The target is the ribonuclease VapC from Opitutae.

Target sequence: MKYLLDTHAAVWALEESPHLSPRVRDLILDRSPADFVIADVTILEVACLIRSSRLPRKEDPVARLEKLCALFLPVRITTQIAWRAASLDWAHRDPADRLICATALEHDLILVTRARKITEWGAVPVFIVFYVKKFSLCFASH

Starting nanobody, numbered sequentially rather than by an antibody scheme: QVQLVESGGGLVQAGGSLRLSCAASGSISTALQAGWYRQAPGKQRELVAAINDDGGTYYADSVKGRFTLSRDNAKNTVYLQMNSLKPEDTAVYYCNVITGKAYWGQGTQVTVSS

The predicted pose of the binder on its target:
């Protein structure tokens, strides 16, 4: 295990999103679950995105969550991870972000993210993934 | 195995410019990301700028518009052009390269006097 995907990065890899280059997306999918994993809380976050219609409901929601877990092995929330998440010297209160960062710290993982709250906090090493603004304009018309 | 060596740090007056260089011992043409972190005394290390293999770039809000990240794959070097420097830019700057593993340089001191 080398990398922990945050929730959006995991979704972008599965959905062939323009937020990831084809090379980065293929690397993530080809090297999973050995190198790229998710935290347990990411399963709940994706379920919430499906429920709130922020992700298309083209499939059965549970089957879609099962696909996520088959490609990205969930790292369990342990007592050590829970205590670290509660104890982070970080004003940001979102429990999911705290659990994701605590999981990365406990397992010495590089967090795959573009979340500014996480990158500006700086306590977790990150692999930043980007939304390409010009790419969005090219594909938005169709 | 990649080794990274930073250079170009030093003392500069506010409003001045510096160009940091990060020379890699191996090819960086296949690196997923290259970038710069900084750490000021008593502060957490922060990501300053990053460039991906597709040319996508990230800049921290505190440096956006003033700093420019570039890479020269032929020279295996990553550059940070720092313009309009401020005293709050004073830090040790660390080069970072990701190739499936994260590689770090030793750091170079940048000091901006008021």

All structures and binding outcomes described here were estimated by computation, and none has been measured.

The first step combined two nanobody mutations, D53->P in CDR2 and G100->L in CDR3. D53 had formed a salt bridge with the target's R23, while the backbone of G100 had hydrogen bonded to the target's Y3. Together the mutations were predicted to weaken binding, and the complex could not be modelled reliably. Proline removes the charge and leucine adds bulk where there had been no side chain, so either could have been responsible. The starting design remained the incumbent, the best so far and the base for further mutations.

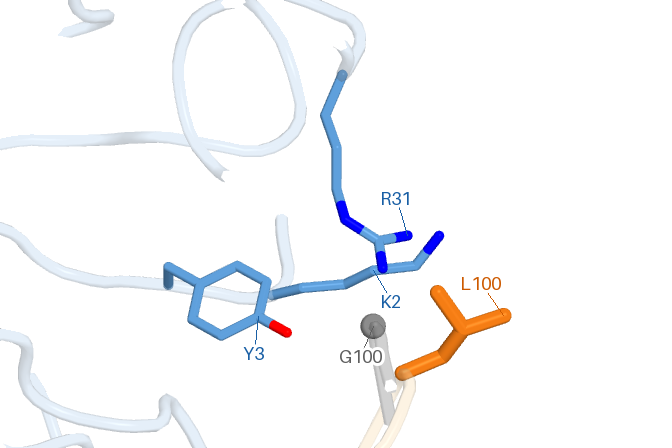
G100->L near the target's K2, Y3 and R31, with the old side chain in gray, the new one in orange and target residues in blue. These views use one predicted model apiece and draw its polar contacts as dashes; the text goes by what most predictions agree on, which may be fewer bonds.

Step two stayed within CDR2, with A50->P and N52->K. A50 had only grazed the target's F130, whereas N52 had packed against it and hydrogen bonded to the backbone of the target's I128. The calculation disfavored the pair and gave no trustworthy structure. Proline may have distorted the nanobody's strand, or lysine may have been too long to replace asparagine's short link to the target backbone. Neither was kept.

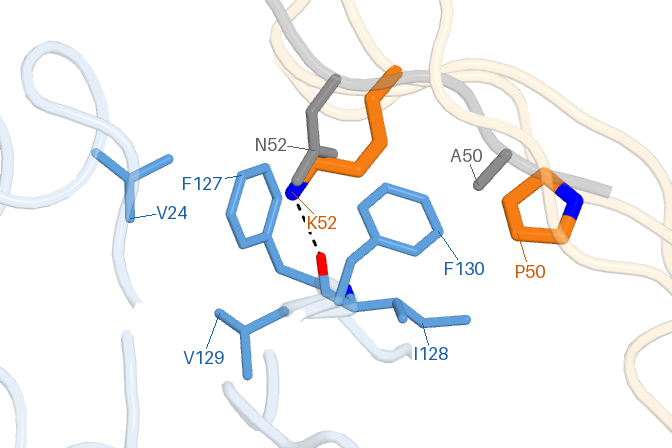
N52->K and A50->P beside the target's V24 and F127 through F130.

Next came Y58->N, also in CDR2. The tyrosine had hydrogen bonded to the target's T119 and rested against T119, I128 and F130. This mutation was predicted to improve binding, and it entered the incumbent. Asparagine retained the hydrogen bond and the I128 contact, while the rest of the interface shifted. The nanobody's Q33 gained a hydrogen bond to the backbone of the target's V126, and framework residue L47 moved from I128 to T119, forming a backbone hydrogen bond with the target's G122. The nanobody's L32 lost touch with the target's L27, and its D61 lost a salt bridge to R116. Removing the bulky ring probably let the nanobody settle into a better overall fit.

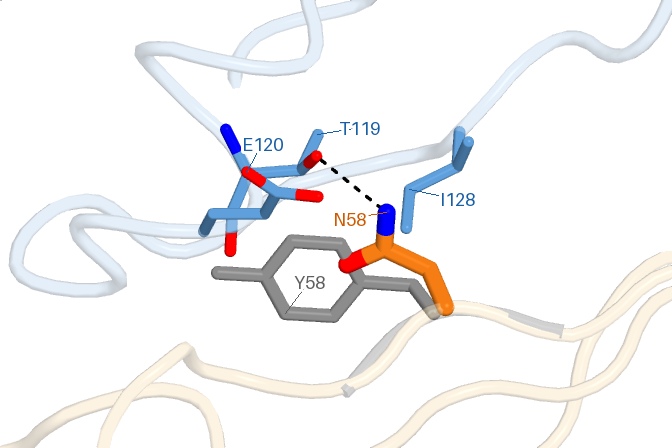
Y58->N with the target's T119, E120 and I128, the old binder superimposed on the new pose.

Step four made L32->N in CDR1, where the leucine had been lying against the target's R23 and F127. The expected result was a sharp drop in affinity, with no dependable placement of the nanobody. Asparagine is close to leucine in size but polar, which suggested that this site needed a hydrophobic side chain. Leucine stayed.

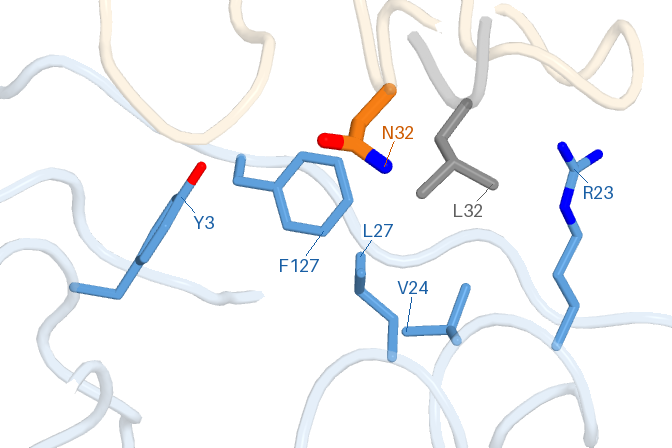
L32->N among the target's Y3, R23, V24, L27 and F127.

Step five paired L32->F with G56->Q in CDR2. The leucine had contacted the target's R23 and F127, and the glycine had scarcely reached its F130. The calculation strongly favored this design, which became the incumbent. F32 held on to the leucine's partners and extended to the target's V24 and L27, and Q56 lay against F130. The nanobody's Q33 gave up its packing on F127 and I128 but kept its hydrogen bonds. The larger ring plausibly filled the hydrophobic patch between the target's helix and strand more completely, although the glutamine may have contributed too.

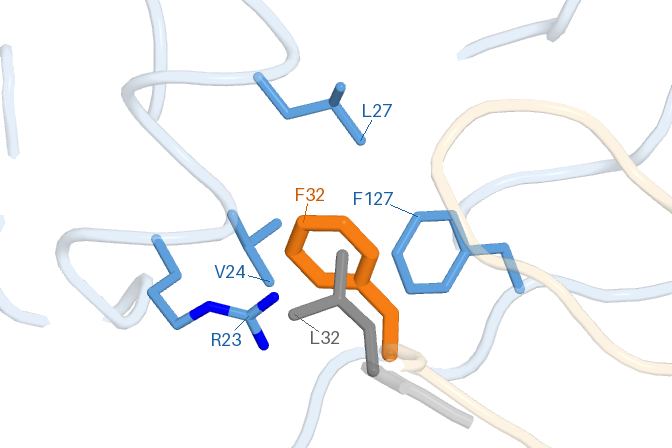
L32->F with the target's R23, V24, L27 and F127.

In step six, I98->F replaced a CDR3 isoleucine that had packed against the target's F127. Binding was predicted to be much worse, and the mutation was dropped. The new ring touched the target's Y3 and L27 as well as F127, and the nanobody's Q33 regained its F127 contact, so the contacts alone did not explain the loss. One possibility is crowding, since the nanobody's F32 already occupied space beside L27 and F127.

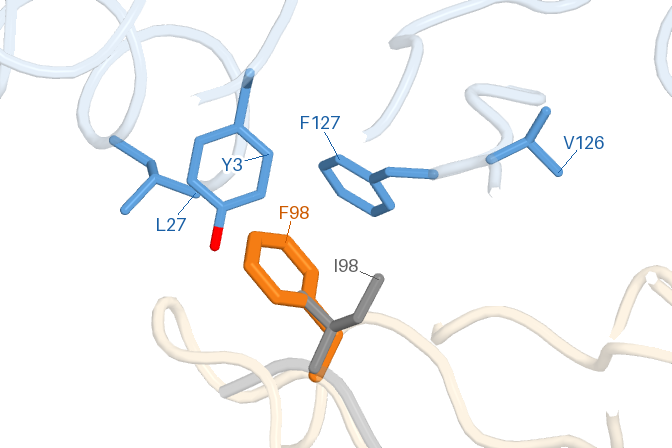
I98->F near the target's Y3, L27, V126 and F127.

Q33->T followed in CDR1. The glutamine had hydrogen bonded to the target backbone at V126 and I128. Threonine was predicted to impair binding severely and left the position of the nanobody uncertain. A glutamine amide can both donate and accept hydrogen bonds at the end of a long side chain, which suits the exposed edge of a strand. Threonine was probably too short to do the same, and Q33 remained.

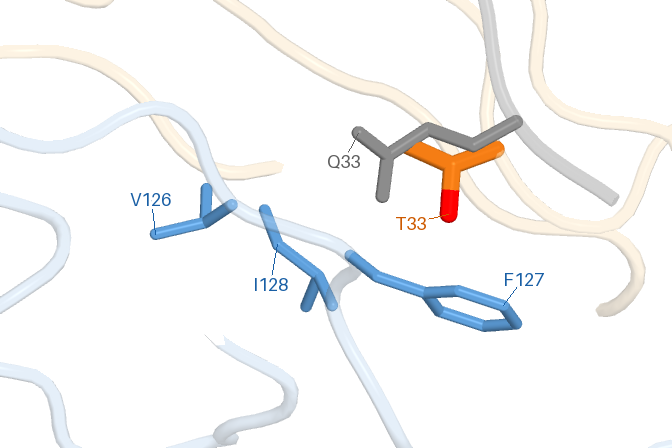
Q33->T alongside the target's V126, F127 and I128.

Step eight introduced G100->Y on its own, at the CDR3 glycine whose backbone had bonded to the target's Y3. It was heavily disfavored by the calculation and was discarded. The hydrogen bond disappeared, and the tyrosine only brushed the target's Y3 and L27. As may have happened with leucine in the first step, a large side chain likely kept the loop from approaching closely or adopting the shape that glycine allowed.

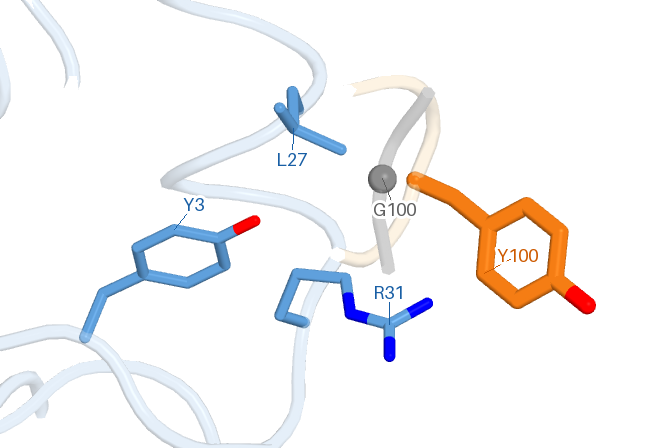
G100->Y near the target's Y3, L27 and R31.

Step nine joined F32->Q to K101->Y in CDR3. F32 had covered the target's R23, V24, L27 and F127, while K101 had sat loosely by its Y3 and R31. This combination was expected to reduce affinity greatly, so the incumbent stood. Q32 still reached R23 and F127 but lost V24 and L27, and Y101 was as loosely engaged as the lysine. The nanobody's T30 also lost a backbone hydrogen bond to R23, though Q33 picked up packing on F127. Reduced hydrophobic coverage at position 32 was the likelier cause, in line with step four, but the tyrosine was not tested separately.

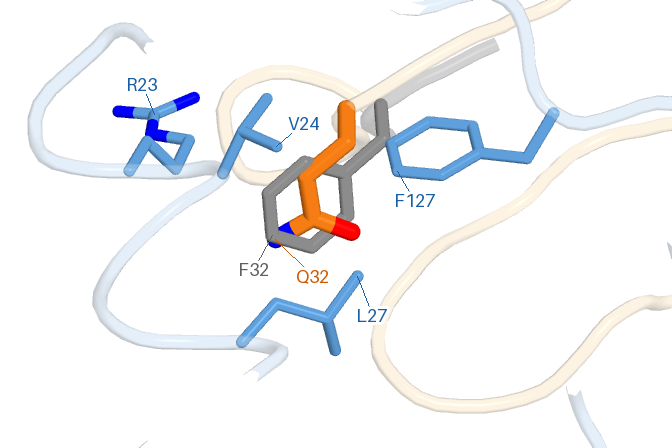
F32->Q with the target's R23, V24, L27 and F127.

The tenth step made A50->S and T57->I in CDR2, where A50 had lightly touched the target's I128 and T57 had skimmed its F130. The pair was predicted to bind worse and was set aside. Serine remained marginal, and isoleucine found no consistent partner on the target. Elsewhere in the nanobody, I98 gained contact with the target's Y3, while N58 lost its hydrogen bond to T119. The mutations may have disturbed CDR2 indirectly, but these small differences offered no clear explanation.

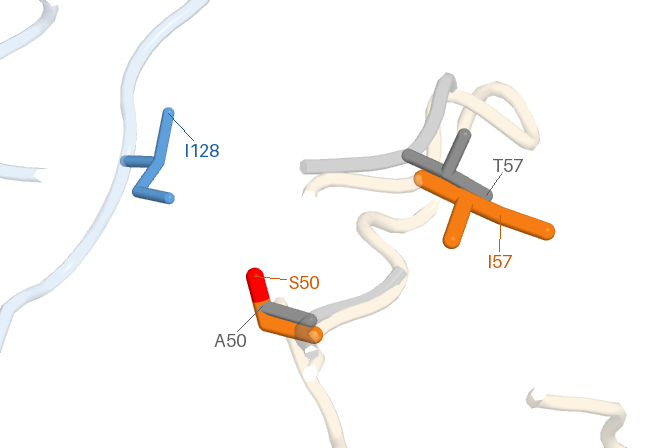
A50->S and T57->I near the target's I128.

Step eleven placed an acid in CDR3 with A102->D. The alanine had made only glancing contact with the target's Y3 and I110. The calculation came out strongly against the mutation and produced no reliable complex. A carboxylate beside these largely nonpolar side chains would probably have shed water without finding a compensating charge. Alanine was retained.

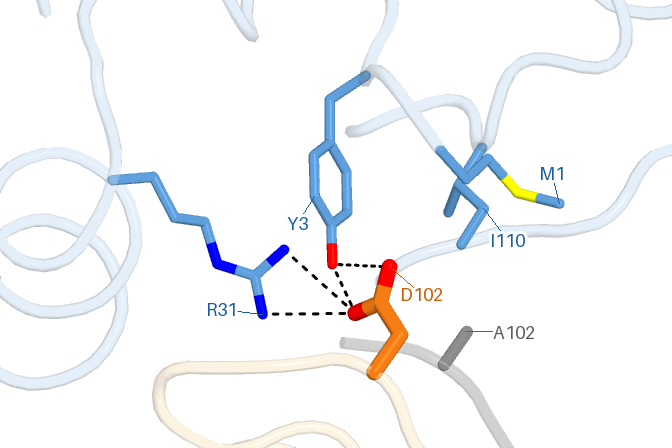
A102->D among the target's M1, Y3, R31 and I110.

T30->Y came next, at a CDR1 residue that had hydrogen bonded to the target's R23 through its backbone. It was predicted to weaken binding and was not adopted. The backbone bond survived, the ring added no packing, and the nanobody's N58 gained a hydrogen bond to the backbone of the target's T119. Nothing in these contacts accounted for the decline.

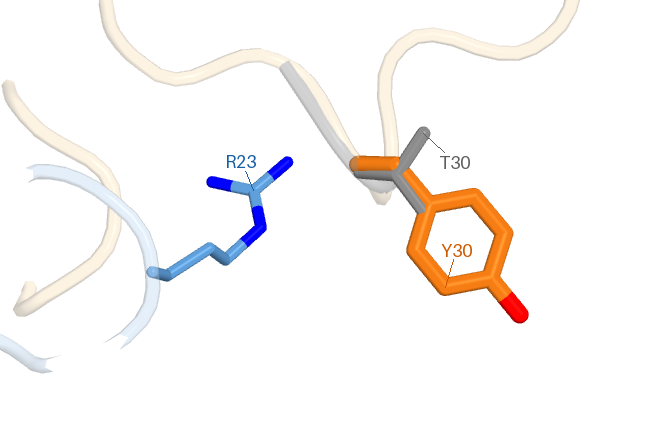
T30->Y next to the target's R23.

Step thirteen shortened two CDR2 residues with Q56->N and N58->G. Q56 had rested on the target's F130, and N58 had bonded to its T119 and packed against I128. Predicted binding was essentially unchanged, and the incumbent was kept. N56 still met F130, but G58 lost the hydrogen bond and hardly contacted the target. The nanobody's L47 and I98 gained packing on the target's V126 and Y3, respectively, which may have compensated. The T119 hydrogen bond therefore appeared dispensable, at least in this combination.

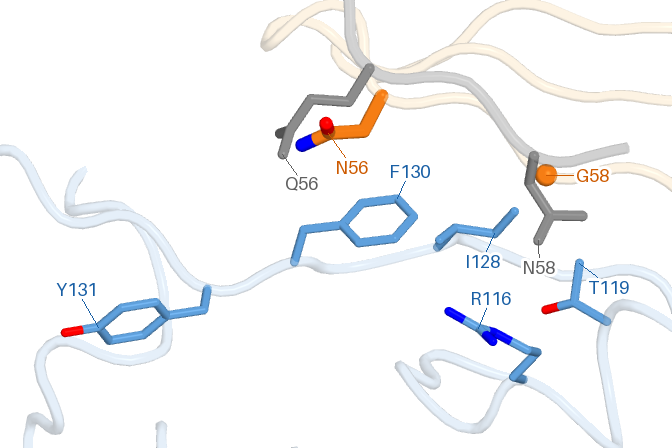
N58->G and Q56->N with the target's R116, T119, I128, F130 and Y131.

In step fourteen, D53->Y replaced the CDR2 aspartate that had been paired with the target's R23. Affinity was expected to fall, so the aspartate stayed. Tyrosine lay against R23 and hydrogen bonded to the target's S21, but these contacts apparently did not make up for the salt bridge. The proline design in the first step had lacked the same charge.

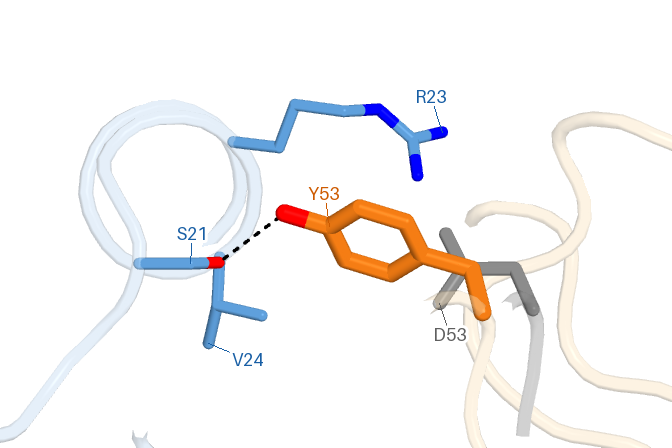
D53->Y near the target's S21, R23 and V24.

Step fifteen combined F32->D with Q56->L. The phenylalanine had sat among the target's R23, V24, L27 and F127, and the glutamine against its F130. The design was predicted to bind far worse, yielded no credible arrangement of the two proteins, and was dropped. The leucine's effect could not be separated out, but every design with a polar residue at position 32 had now fared badly. Even with R23 nearby, an acid seemed a poor match for this hydrophobic patch.

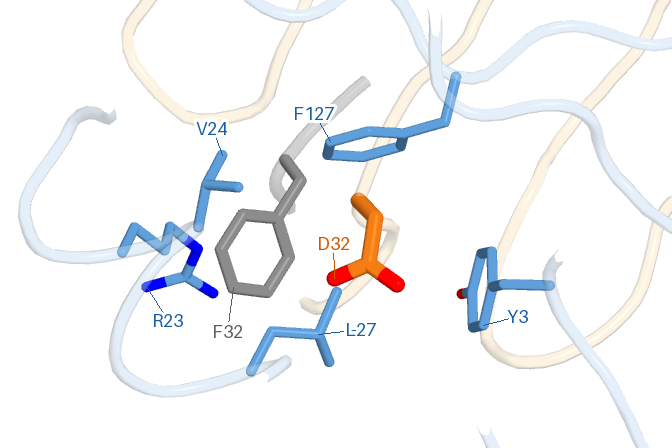
F32->D among the target's Y3, R23, V24, L27 and F127.

Step sixteen made A102->Y, again replacing the alanine at the fringe of the target's Y3 and I110. The calculation showed no real preference, and the incumbent kept its alanine. Tyrosine packed against the target's M1, Y3 and I110 without any predicted benefit. The site evidently had room for a ring, which suggested that aspartate's earlier problem had been charge rather than size.

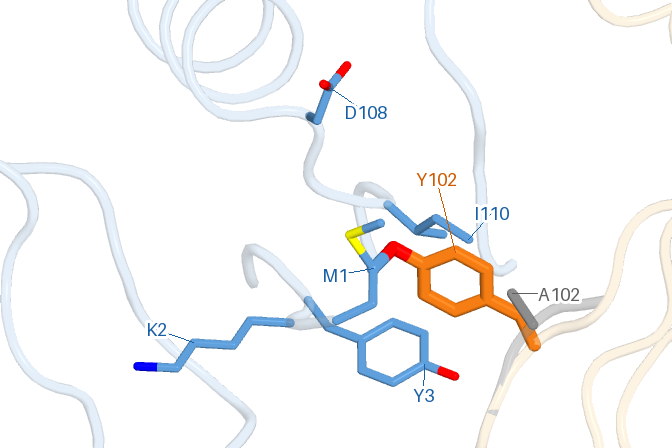
A102->Y with the target's M1, K2, Y3, D108 and I110.

N58->Q then lengthened by one carbon the CDR2 side chain that had bonded to the target's T119 and touched its I128. This was predicted to strengthen binding and was carried forward. Glutamine preserved both interactions and also reached the target's R116 and F130. In the nanobody framework, D61 gained a backbone hydrogen bond to the target's E120, while K64 lost a salt bridge to it. Because glycine had been tolerated here and tyrosine had done worse than asparagine, the likely advantage was extra packing from a flexible side chain without the bulk of a ring.

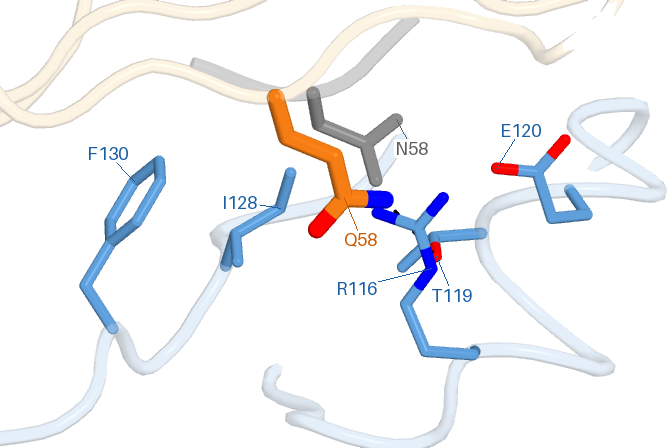
N58->Q with the target's R116, T119, E120, I128 and F130.

Step eighteen reversed a CDR3 charge with K101->E. The lysine had been only faintly in contact with the target's K2 and Y3. The mutation was expected to enhance affinity, and it joined the incumbent. Glutamate packed against K2 and formed salt bridges with the target's K2 and R31. Nearby, the nanobody's G100 gained a backbone hydrogen bond to R31, and its I98 packed against the target's I110. Replacing a positive charge with a negative one beside these basic residues probably drew the loop closer. Unlike the aspartate one position along, this acid had oppositely charged partners in its modelled structure.

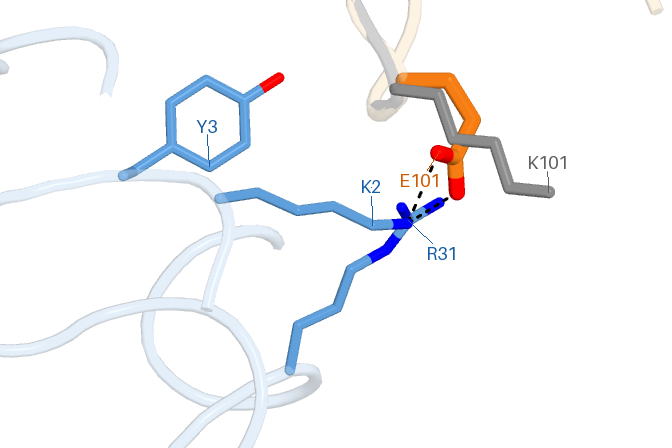
K101->E beside the target's K2, Y3 and R31.

That design was the best overall. It carried L32->F, G56->Q, Y58->Q and K101->E relative to the start, had a confidently modelled interface, and was predicted to bind much more strongly than the starting nanobody.

Final sequence: QVQLVESGGGLVQAGGSLRLSCAASGSISTAFQAGWYRQAPGKQRELVAAINDDGQTQYADSVKGRFTLSRDNAKNTVYLQMNSLKPEDTAVYYCNVITGEAYWGQGTQVTVSS

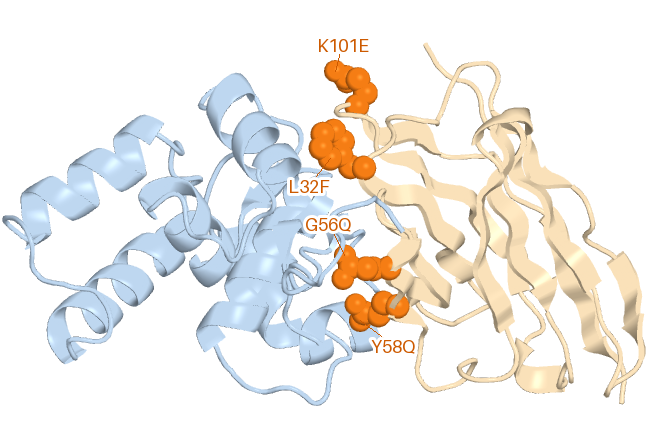
The whole final complex, with the target in pale blue, the nanobody in pale orange and the side chains that differ from the start as orange spheres.

Against this target, the predictions favored a large hydrophobic side chain at nanobody position 32, covering the target's R23, V24, L27 and F127, with isoleucine rather than another ring at neighboring position 98. They favored glutamine at 33 to bond to the target backbone at V126 and I128, and glycine at 100, whose backbone met the target's Y3 and R31. In CDR2, glutamine was the preferred residue at 58, and the amides at 52 and 56 lay against the target's F130. Acids were favored where they had basic partners, with D53 facing the target's R23 and E101 facing its K2 and R31. The framework also contributed in the final model, with Y37, Q44, R45, L47 and W104 lining the target from T119 to V126, although none of these was varied.

The calculations argued against polar residues at nanobody position 32, threonine at 33, an acid at 102, and aromatic rings at 30, 53, 58, 98 and 100. Both designs that introduced proline into CDR2 were also disfavored, though each carried a second mutation. Added contacts alone did not ensure better predicted binding, which tended to improve when a side chain's size and charge matched the target surface facing it.